# Reviewing a nanobody against a DUF433 domain-containing protein

An arginine stands out among the leucines, valines and alanines of a largely helical site on the target, a DUF433 domain-containing protein. Its side chain offers both a hydrogen-bonding tip and a nonpolar stem.

Target sequence: MLNLERITFDRQIMAGQACIRGMRIPVSLVVNLVANGKPIEEILEEYPDLEAEDIRQSLLYAAWLTQDKIYSIKTA

Starting nanobody: QVQLVESGGGVVQPGRSLRLSCAASGFTHLVLYIGWYRQAPGKQRELVASINLLTGSINYADSVKGRFTISRDNSKNTMYLQMNSLKPEDTAVYYCATRTLDLETLRYYDHWGQGTQVTVSS

Predicted complex (target, then binder):
């Protein structure tokens, strides 16, 4: 499993949905914005509490969950 | 270097079938979607079918719904387009295409194959 420390699960936050760094911002929000092609710079402007690394880890989390439908990312 | 290589094109009679393949290699970024586009002479390139790899959603152009099927084989990094009930208006160069995201810079990149010709005529 990838080390995705920014992806949090807390029953008191959005009913335990995957969220970002314990904030009330679900991973699904970021994934849907990127899947619909929204420029990353615009996401960061509209959600100033988010950091670039939050977006990276949200996408890695989503890619891990759907691994049978995604081409592999090459690593060194 | 990302490489997309299409194959399986040819000349066929109306009503026949062809299966296109897209062999993909060299990915170093997150792949967001992969799909097929086509361009007939004198026309703009148009989307035929695509798979959104983050959501699993599949999209088809209205003109091919029910006749074409997109699929993929993860073990071979290969995407397919099964084209049934071919019509003369399906004549075009077919391109495999993908969009990737560089997770380091968060920039999108588009990649295109060189294309394979499909000709449907008597």
């Amino acid at each position: 499993m990838l080390n995705l420390e920014r992806i949090t699960f807390d029953r008191q936050i959005m009913a335990g949905q995957a969220c970002i760094r314990g904030m009330r911002i679900p991973v699904s929000l970021v994934v849907n914005l990127v899947a619909n092609g929204k420029p990353i710079e615009e996401i960061l402007e509209e959600y100033p509490d988010l950091e670039a690394e939050d977006i990276r880890q949200s996408l890695l989390y989503a890619a891990w969950l759907t691994q049978d439908k995604i081409y592999s990312i090459k690593t060194a | 270097q990302v490489q997309l290589v299409e194959s399986g094109g040819g000349v066929v009679q109306p009503g026949r079938s062809l299966r296109l393949s897209c062999a993909a290699s060299g990915f170093t970024h997150l792949v967001l979607y992969i799909g097929w586009y086509r361009q007939a002479p004198g026309k703009q390139r148009e989307l035929v079918a695509s798979i959104n790899l983050l959501t699993g959603s599949i999209n088809y152009a209205d003109s091919v719904k029910g006749r074409f099927t997109i699929s993929r084989d993860n073990s071979k990094n290969t995407m397919y387009l099964q084209m049934n009930s071919l019509k003369p208006e399906d004549t075009a160069v077919y391109y495999c295409a993908t969009r990737t995201l560089d997770l380091e810079t968060l920039r999108y990149y588009d990649h295109w194959g060189q294309g394979t010709q499909v000709t449907v005529s008597s």

All structures and outcomes here are computed predictions, untested by experiment. Numbering runs sequentially along each chain, without an antibody scheme, and every replacement is in the binder.

## 1. V31F and L53E

Binder V31 in CDR1 rests against target Y71, while L53 in CDR2 grazes target T66 and K69. The takeaway for V31F with L53E: predicted binding deteriorates. No reliable pose emerges, so either the added bulk or the new charge could be responsible.

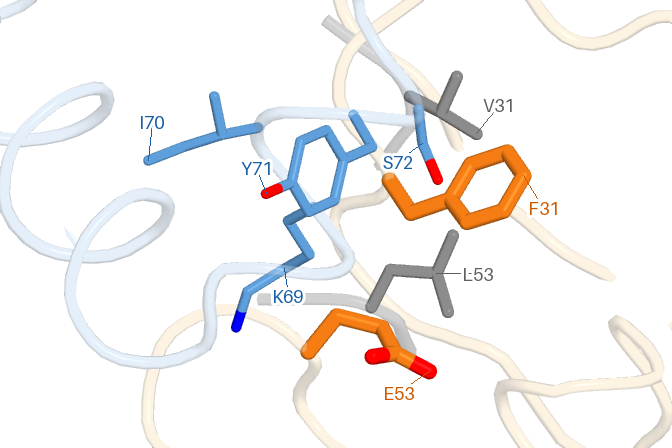
V31F and L53E near target K69, I70 and Y71, with old side chains gray, new ones orange and target residues blue. The close-ups each come from a single predicted structure, whose polar contacts are dashed; a bond that most other predictions lack is treated as absent in the text.

## 2. L53I

This candidate changes only the leucine near target T66 and K69. Computed for L53I: essentially unaltered binding. Isoleucine settles against target Y71 without evident benefit, and the starting design stays.

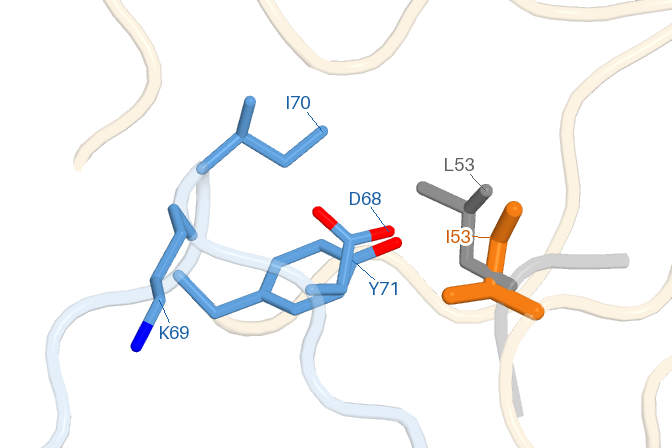
L53I beside target D68, K69, I70 and Y71.

## 3. H29L and L103D

Binder H29 in CDR1 has no steady contact. In CDR3, L103 lies against target R56, L59 and L60, its backbone hydrogen-bonded to that arginine. With H29L and L103D installed, the nanobody is predicted to be an inferior binder. Its placement is uncertain. Aspartate among leucines is the likelier cause, though neither replacement is isolated.

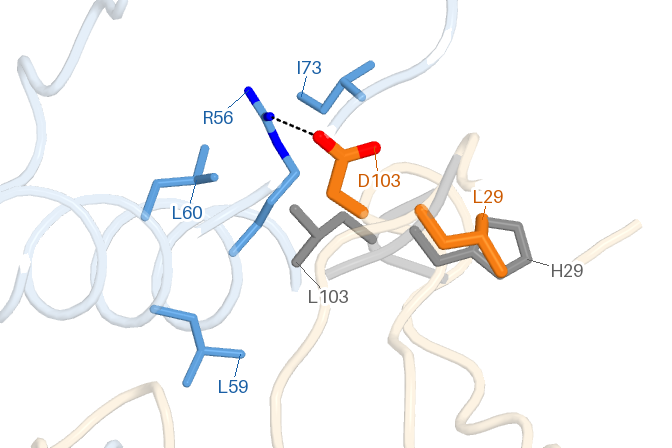
H29L and L103D with target R56, L59, L60 and I73.

## 4. F27I and E104Y

Binder F27 in CDR1 leans on target Y71, and the backbone of E104 in CDR3 hydrogen-bonds to target R56. Modelled affinity following F27I and E104Y is maintained, and neither is kept. The pose shifts and binder I27 has no steady partner, but Y104 retains the bond, which needs no particular side chain.

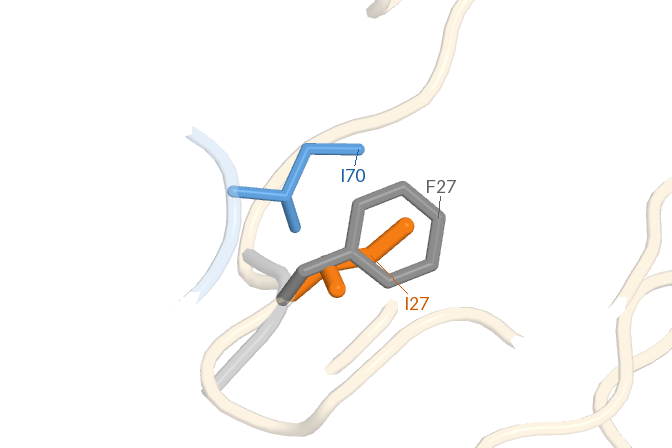
F27I near target I70, with the old binder laid onto the new pose.

## 5. L53D, L54V and Y108F

In CDR2, L53 brushes target T66 and K69, and L54 brushes target L59 and T66. Y108 in CDR3 meets target V34, K38 and I40 and hydrogen-bonds to the K38 backbone. Introducing L53D, L54V and Y108F greatly decreases predicted affinity. No dependable pose is available to apportion the loss.

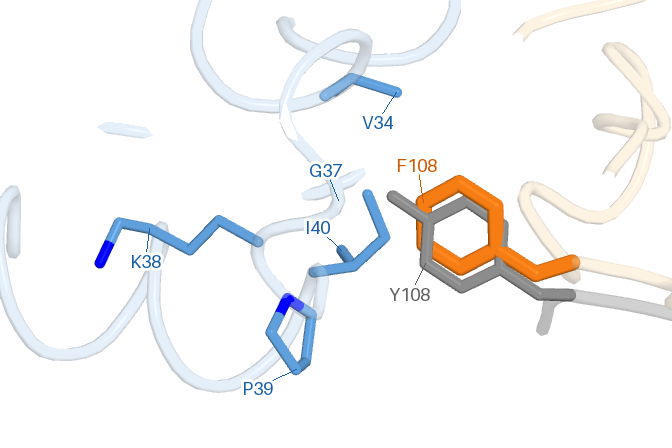
Y108F beside target V34, K38 and I40.

## 6. Y108F

This replacement alone removes the hydroxyl from the tyrosine that bonds to the target K38 backbone. Bottom line on Y108F: poorer predicted binding. The pose is unresolved, but the hydroxyl probably helps anchor the ring. The loss is smaller than in candidate 5, suggesting that the CDR2 changes there add a cost.

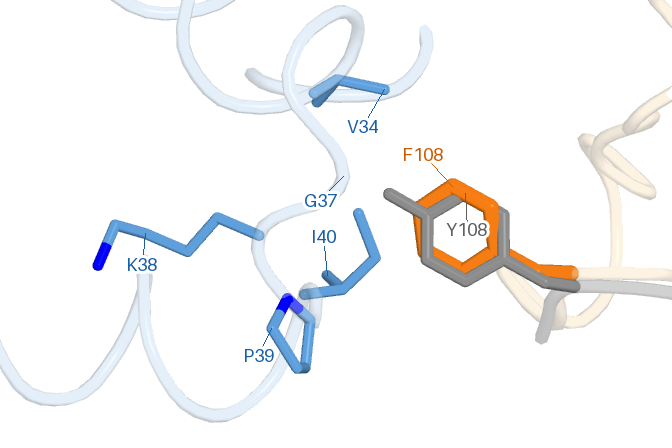
Y108F with target V34, G37, K38, P39 and I40.

## 7. L30P

Binder L30 in CDR1 lightly touches target L59 and A63. The takeaway for L30P: binding is expected to deteriorate. The nanobody has no clear placement. Proline may constrain the loop or fit the surface less well than leucine.

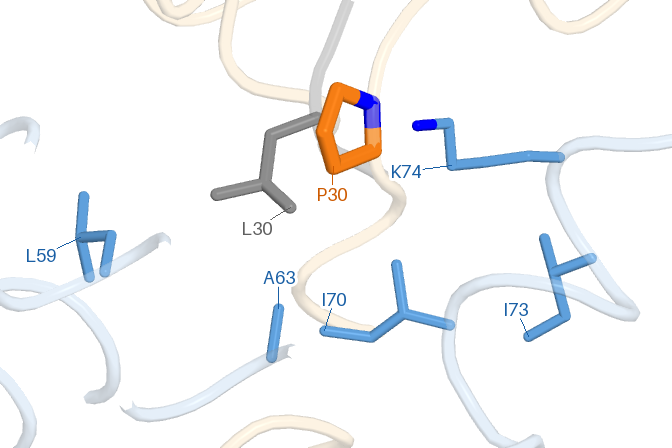
L30P near target L59 and A63.

## 8. Y33R and L53V

Binder Y33 in CDR1 lacks a steady partner, and L53 skims target T66 and K69. Computed for Y33R with L53V: tighter binding, making this the best design so far. Binder R33 hydrogen-bonds to the target A35 backbone, while V53 just reaches target D68. Arginine's long reach plausibly helps, although the valine may contribute.

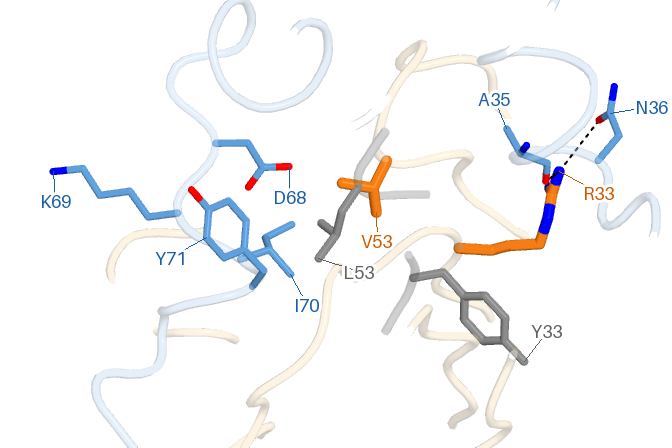
Y33R and L53V with target A35, N36 and D68.

## 9. T28V

Binder T28 in CDR1 makes glancing contact with target Y71. With T28V installed, the nanobody is modelled as an equivalent binder, so threonine stays. Valine only grazes target S72, I73 and K74, which suggests a peripheral position.

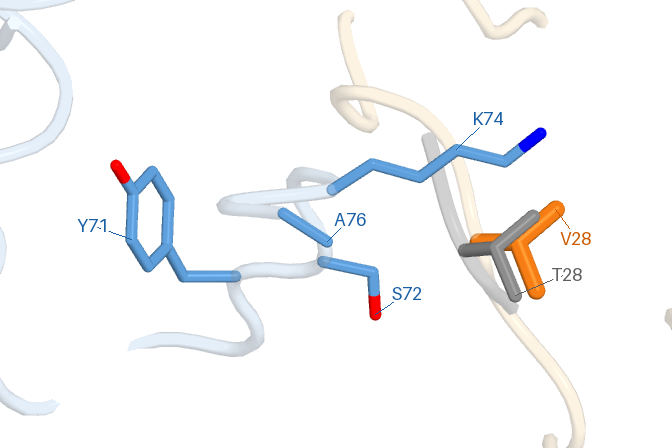
T28V near target Y71, S72 and K74.

## 10. L103E

Binder L103 sits against target R56, L59 and L60, with a backbone bond to the arginine. Predicted affinity following L103E, relative to the best design so far, decreases sharply. No trustworthy pose remains. Together with candidate 3, this suggests that the nonpolar patch disfavors an acid, even with an arginine nearby.

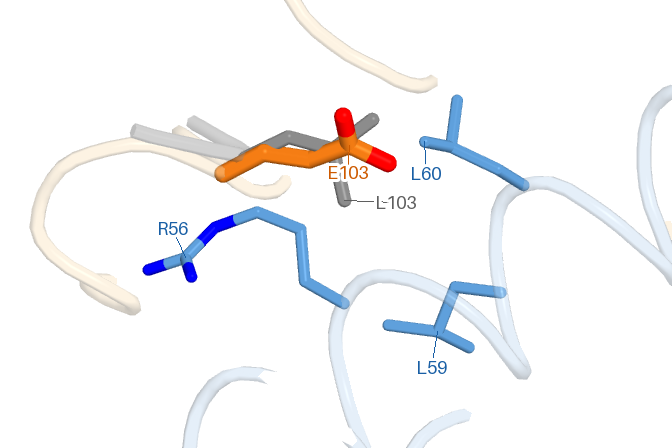
L103E laid onto the earlier design's pose, beside target R56, L59 and L60.

## 11. L101I

Binder L101 in CDR3 now only skims target V34 and L59. Introducing L101I increases predicted affinity, and the replacement is carried forward. Isoleucine nestles against target L59. The two side chains are the same size, so branching nearer the backbone probably gives a closer fit.

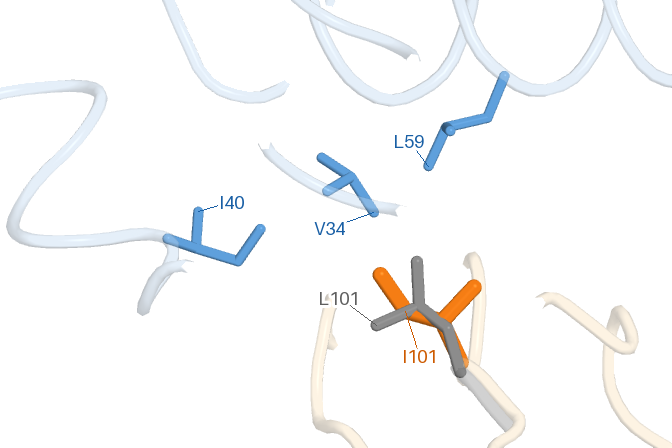
L101I among target V34, I40 and L59.

## 12. L30F and E104R

Binder L30 now rests on target L59, and the binder's E104 backbone bonds to target R56. Bottom line on L30F with E104R: much poorer predicted binding. The pose is uncertain. The ring may crowd the helix, the new arginine may repel target R56, or both.

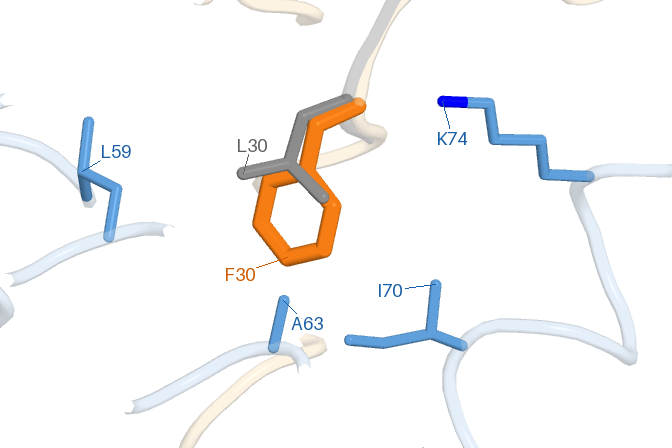
L30F laid onto the earlier design's pose, near target L59 and A63.

## 13. H29E and L30Y

Binder H29 has no stable contact, while L30 lies against target L59. The takeaway for H29E with L30Y: computed binding deteriorates markedly. Yet the tyrosine contacts target L59, A63 and Y71 and hydrogen-bonds to the A63 backbone, and the glutamate brushes target I70 and Y71. Binder L54 loses its packing against target A63, so the ring may displace a useful neighbor, but the contacts do not fully explain the loss.

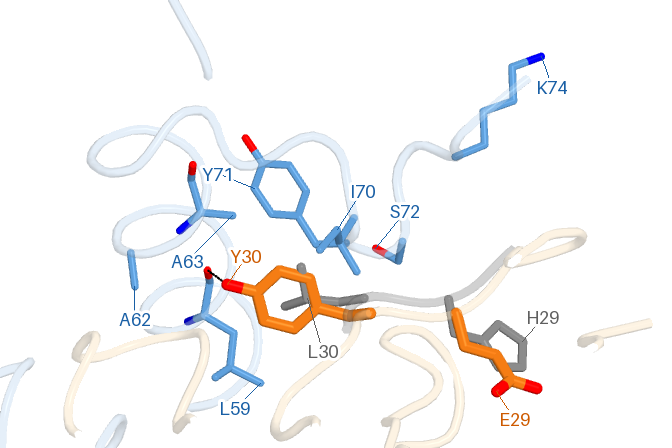
H29E and L30Y with target L59, A63, I70 and Y71.

## 14. H29D, V53T and R99Y

Binder H29 lacks a steady partner, V53 grazes target T66, and R99 in CDR3 grazes target G37. Computed for H29D, V53T and R99Y: far weaker binding. The aspartate brushes target S72, the threonine still skims T66, and the tyrosine lies against G37. These contacts leave the drop unexplained.

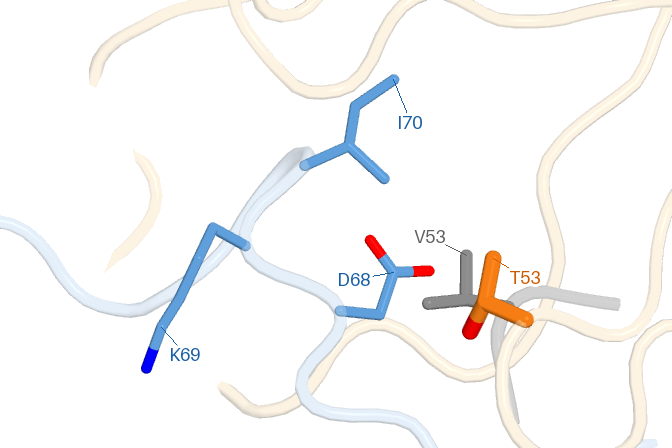
V53T near target D68, K69 and I70.

## 15. V31I, T55L and R99L

Binder V31 now has no steady contact, T55 in CDR2 just reaches target V31 and N32, and binder R99 skims target G37. With V31I, T55L and R99L installed, the nanobody is predicted to be a superior binder, and all three are kept.

Binder L55 fits against target S28, V31 and N32. Binder I31 brushes target Y71, and L99 skims target V34 through G37, while binder R33 loses a hydrogen bond to target N36. The added packing at position 55 is a plausible source of the gain, but it is not tested alone.

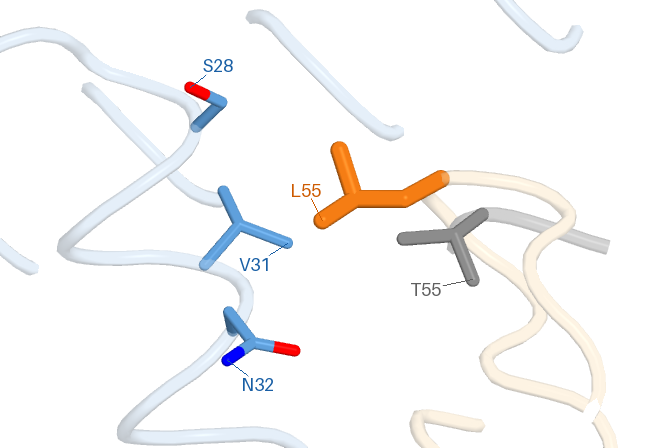
T55L beside target S28, V31 and N32.

## 16. L55Y, L99I and L106F

Binder L55 covers target S28, V31 and N32, and L99 skims target V34 through G37. L106 in CDR3 sits among target I40, A52 and R56. Expected affinity following L55Y, L99I and L106F decreases steeply. No pose is convincing. The rings may overfill spaces that suit leucine, and the altered branching could also matter.

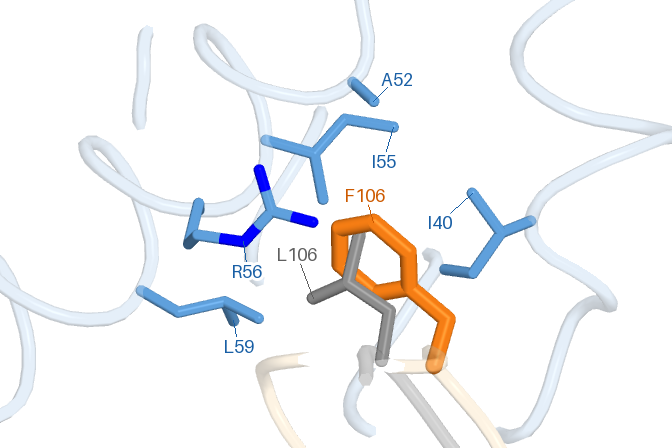
L106F among target I40, A52 and R56.

## 17. L30Y and L32N

In CDR1, L30 now leans on target A63, and L32 on target V34 and A35. Introducing L30Y and L32N greatly decreases modelled affinity. The binder's placement is unresolved. Asparagine probably suits this nonpolar surface poorly, and the tyrosine also accompanies the large loss in candidate 13.

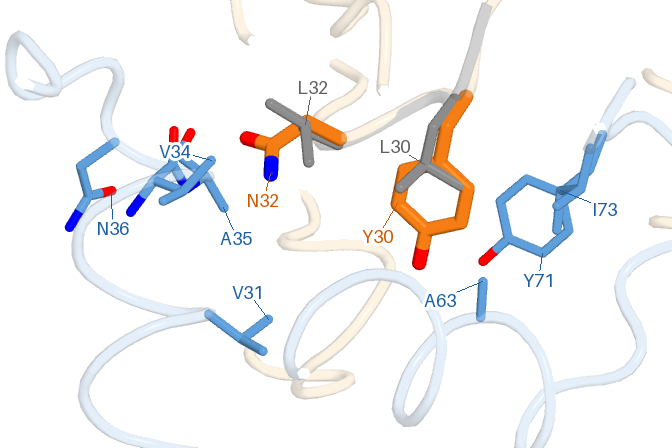
L30Y and L32N laid onto the earlier design's pose, near target V34, A35 and A63.

## 18. R33S and L54K

Binder R33 bonds to the target A35 backbone, and L54 fits against target V31, A62 and A63. Bottom line on R33S with L54K: far poorer predicted binding. No reliable pose results. Serine is probably too short to keep the bond, and lysine would bring charge into a nonpolar patch.

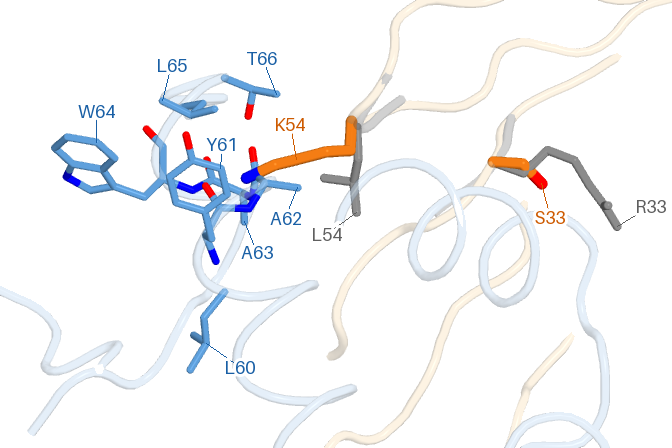
R33S and L54K laid onto the earlier design's pose, with target A62, A63 and T66.

## What this target wants

Candidate 15 is the best overall, carrying V31I, Y33R, L53V, T55L, R99L and L101I. It is predicted to bind far better than the start, with moderate confidence in the modelled interface.

Final sequence: QVQLVESGGGVVQPGRSLRLSCAASGFTHLILRIGWYRQAPGKQRELVASINVLLGSINYADSVKGRFTISRDNSKNTMYLQMNSLKPEDTAVYYCATLTIDLETLRYYDHWGQGTQVTVSS

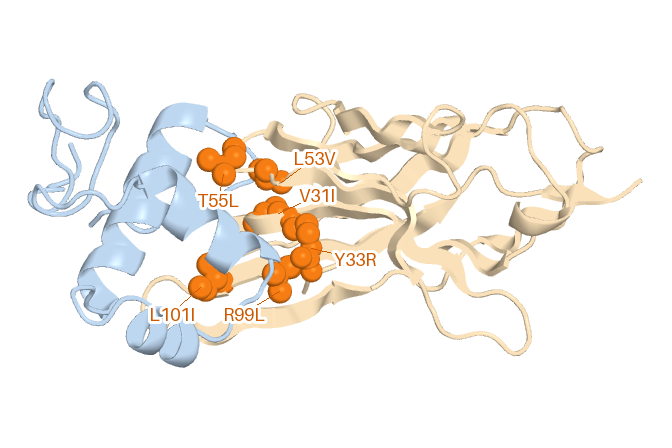
The final complex, with the target pale blue, the binder pale orange and side chains that differ from the start as orange spheres.

The predictions favor medium-sized aliphatic side chains across all three binder loops. In CDR3, I101 meets target L59, L103 meets target L59 and L60, and L106 meets target I40, A52 and R56. In CDR1, L30 covers target A63, and L32 covers target V34 and A35. In CDR2, L54 and L55 share target V31 and extend to the surrounding helical surface.

The favored hydrogen bonds all involve a backbone. Binder R33 reaches that of target A35, and binder Y108 reaches those of target V34 and K38, arguing for a long donor at 33 and tyrosine at 108. Target R56 bonds to the binder backbone at 103 and 104.

The predictions argue most directly against an acid at binder position 103, proline at 30 and loss of the hydroxyl at 108. Combined replacements also caution, less certainly, against aromatic rings at 30, 55 and 106 and polar or charged side chains at 32, 53 and 54.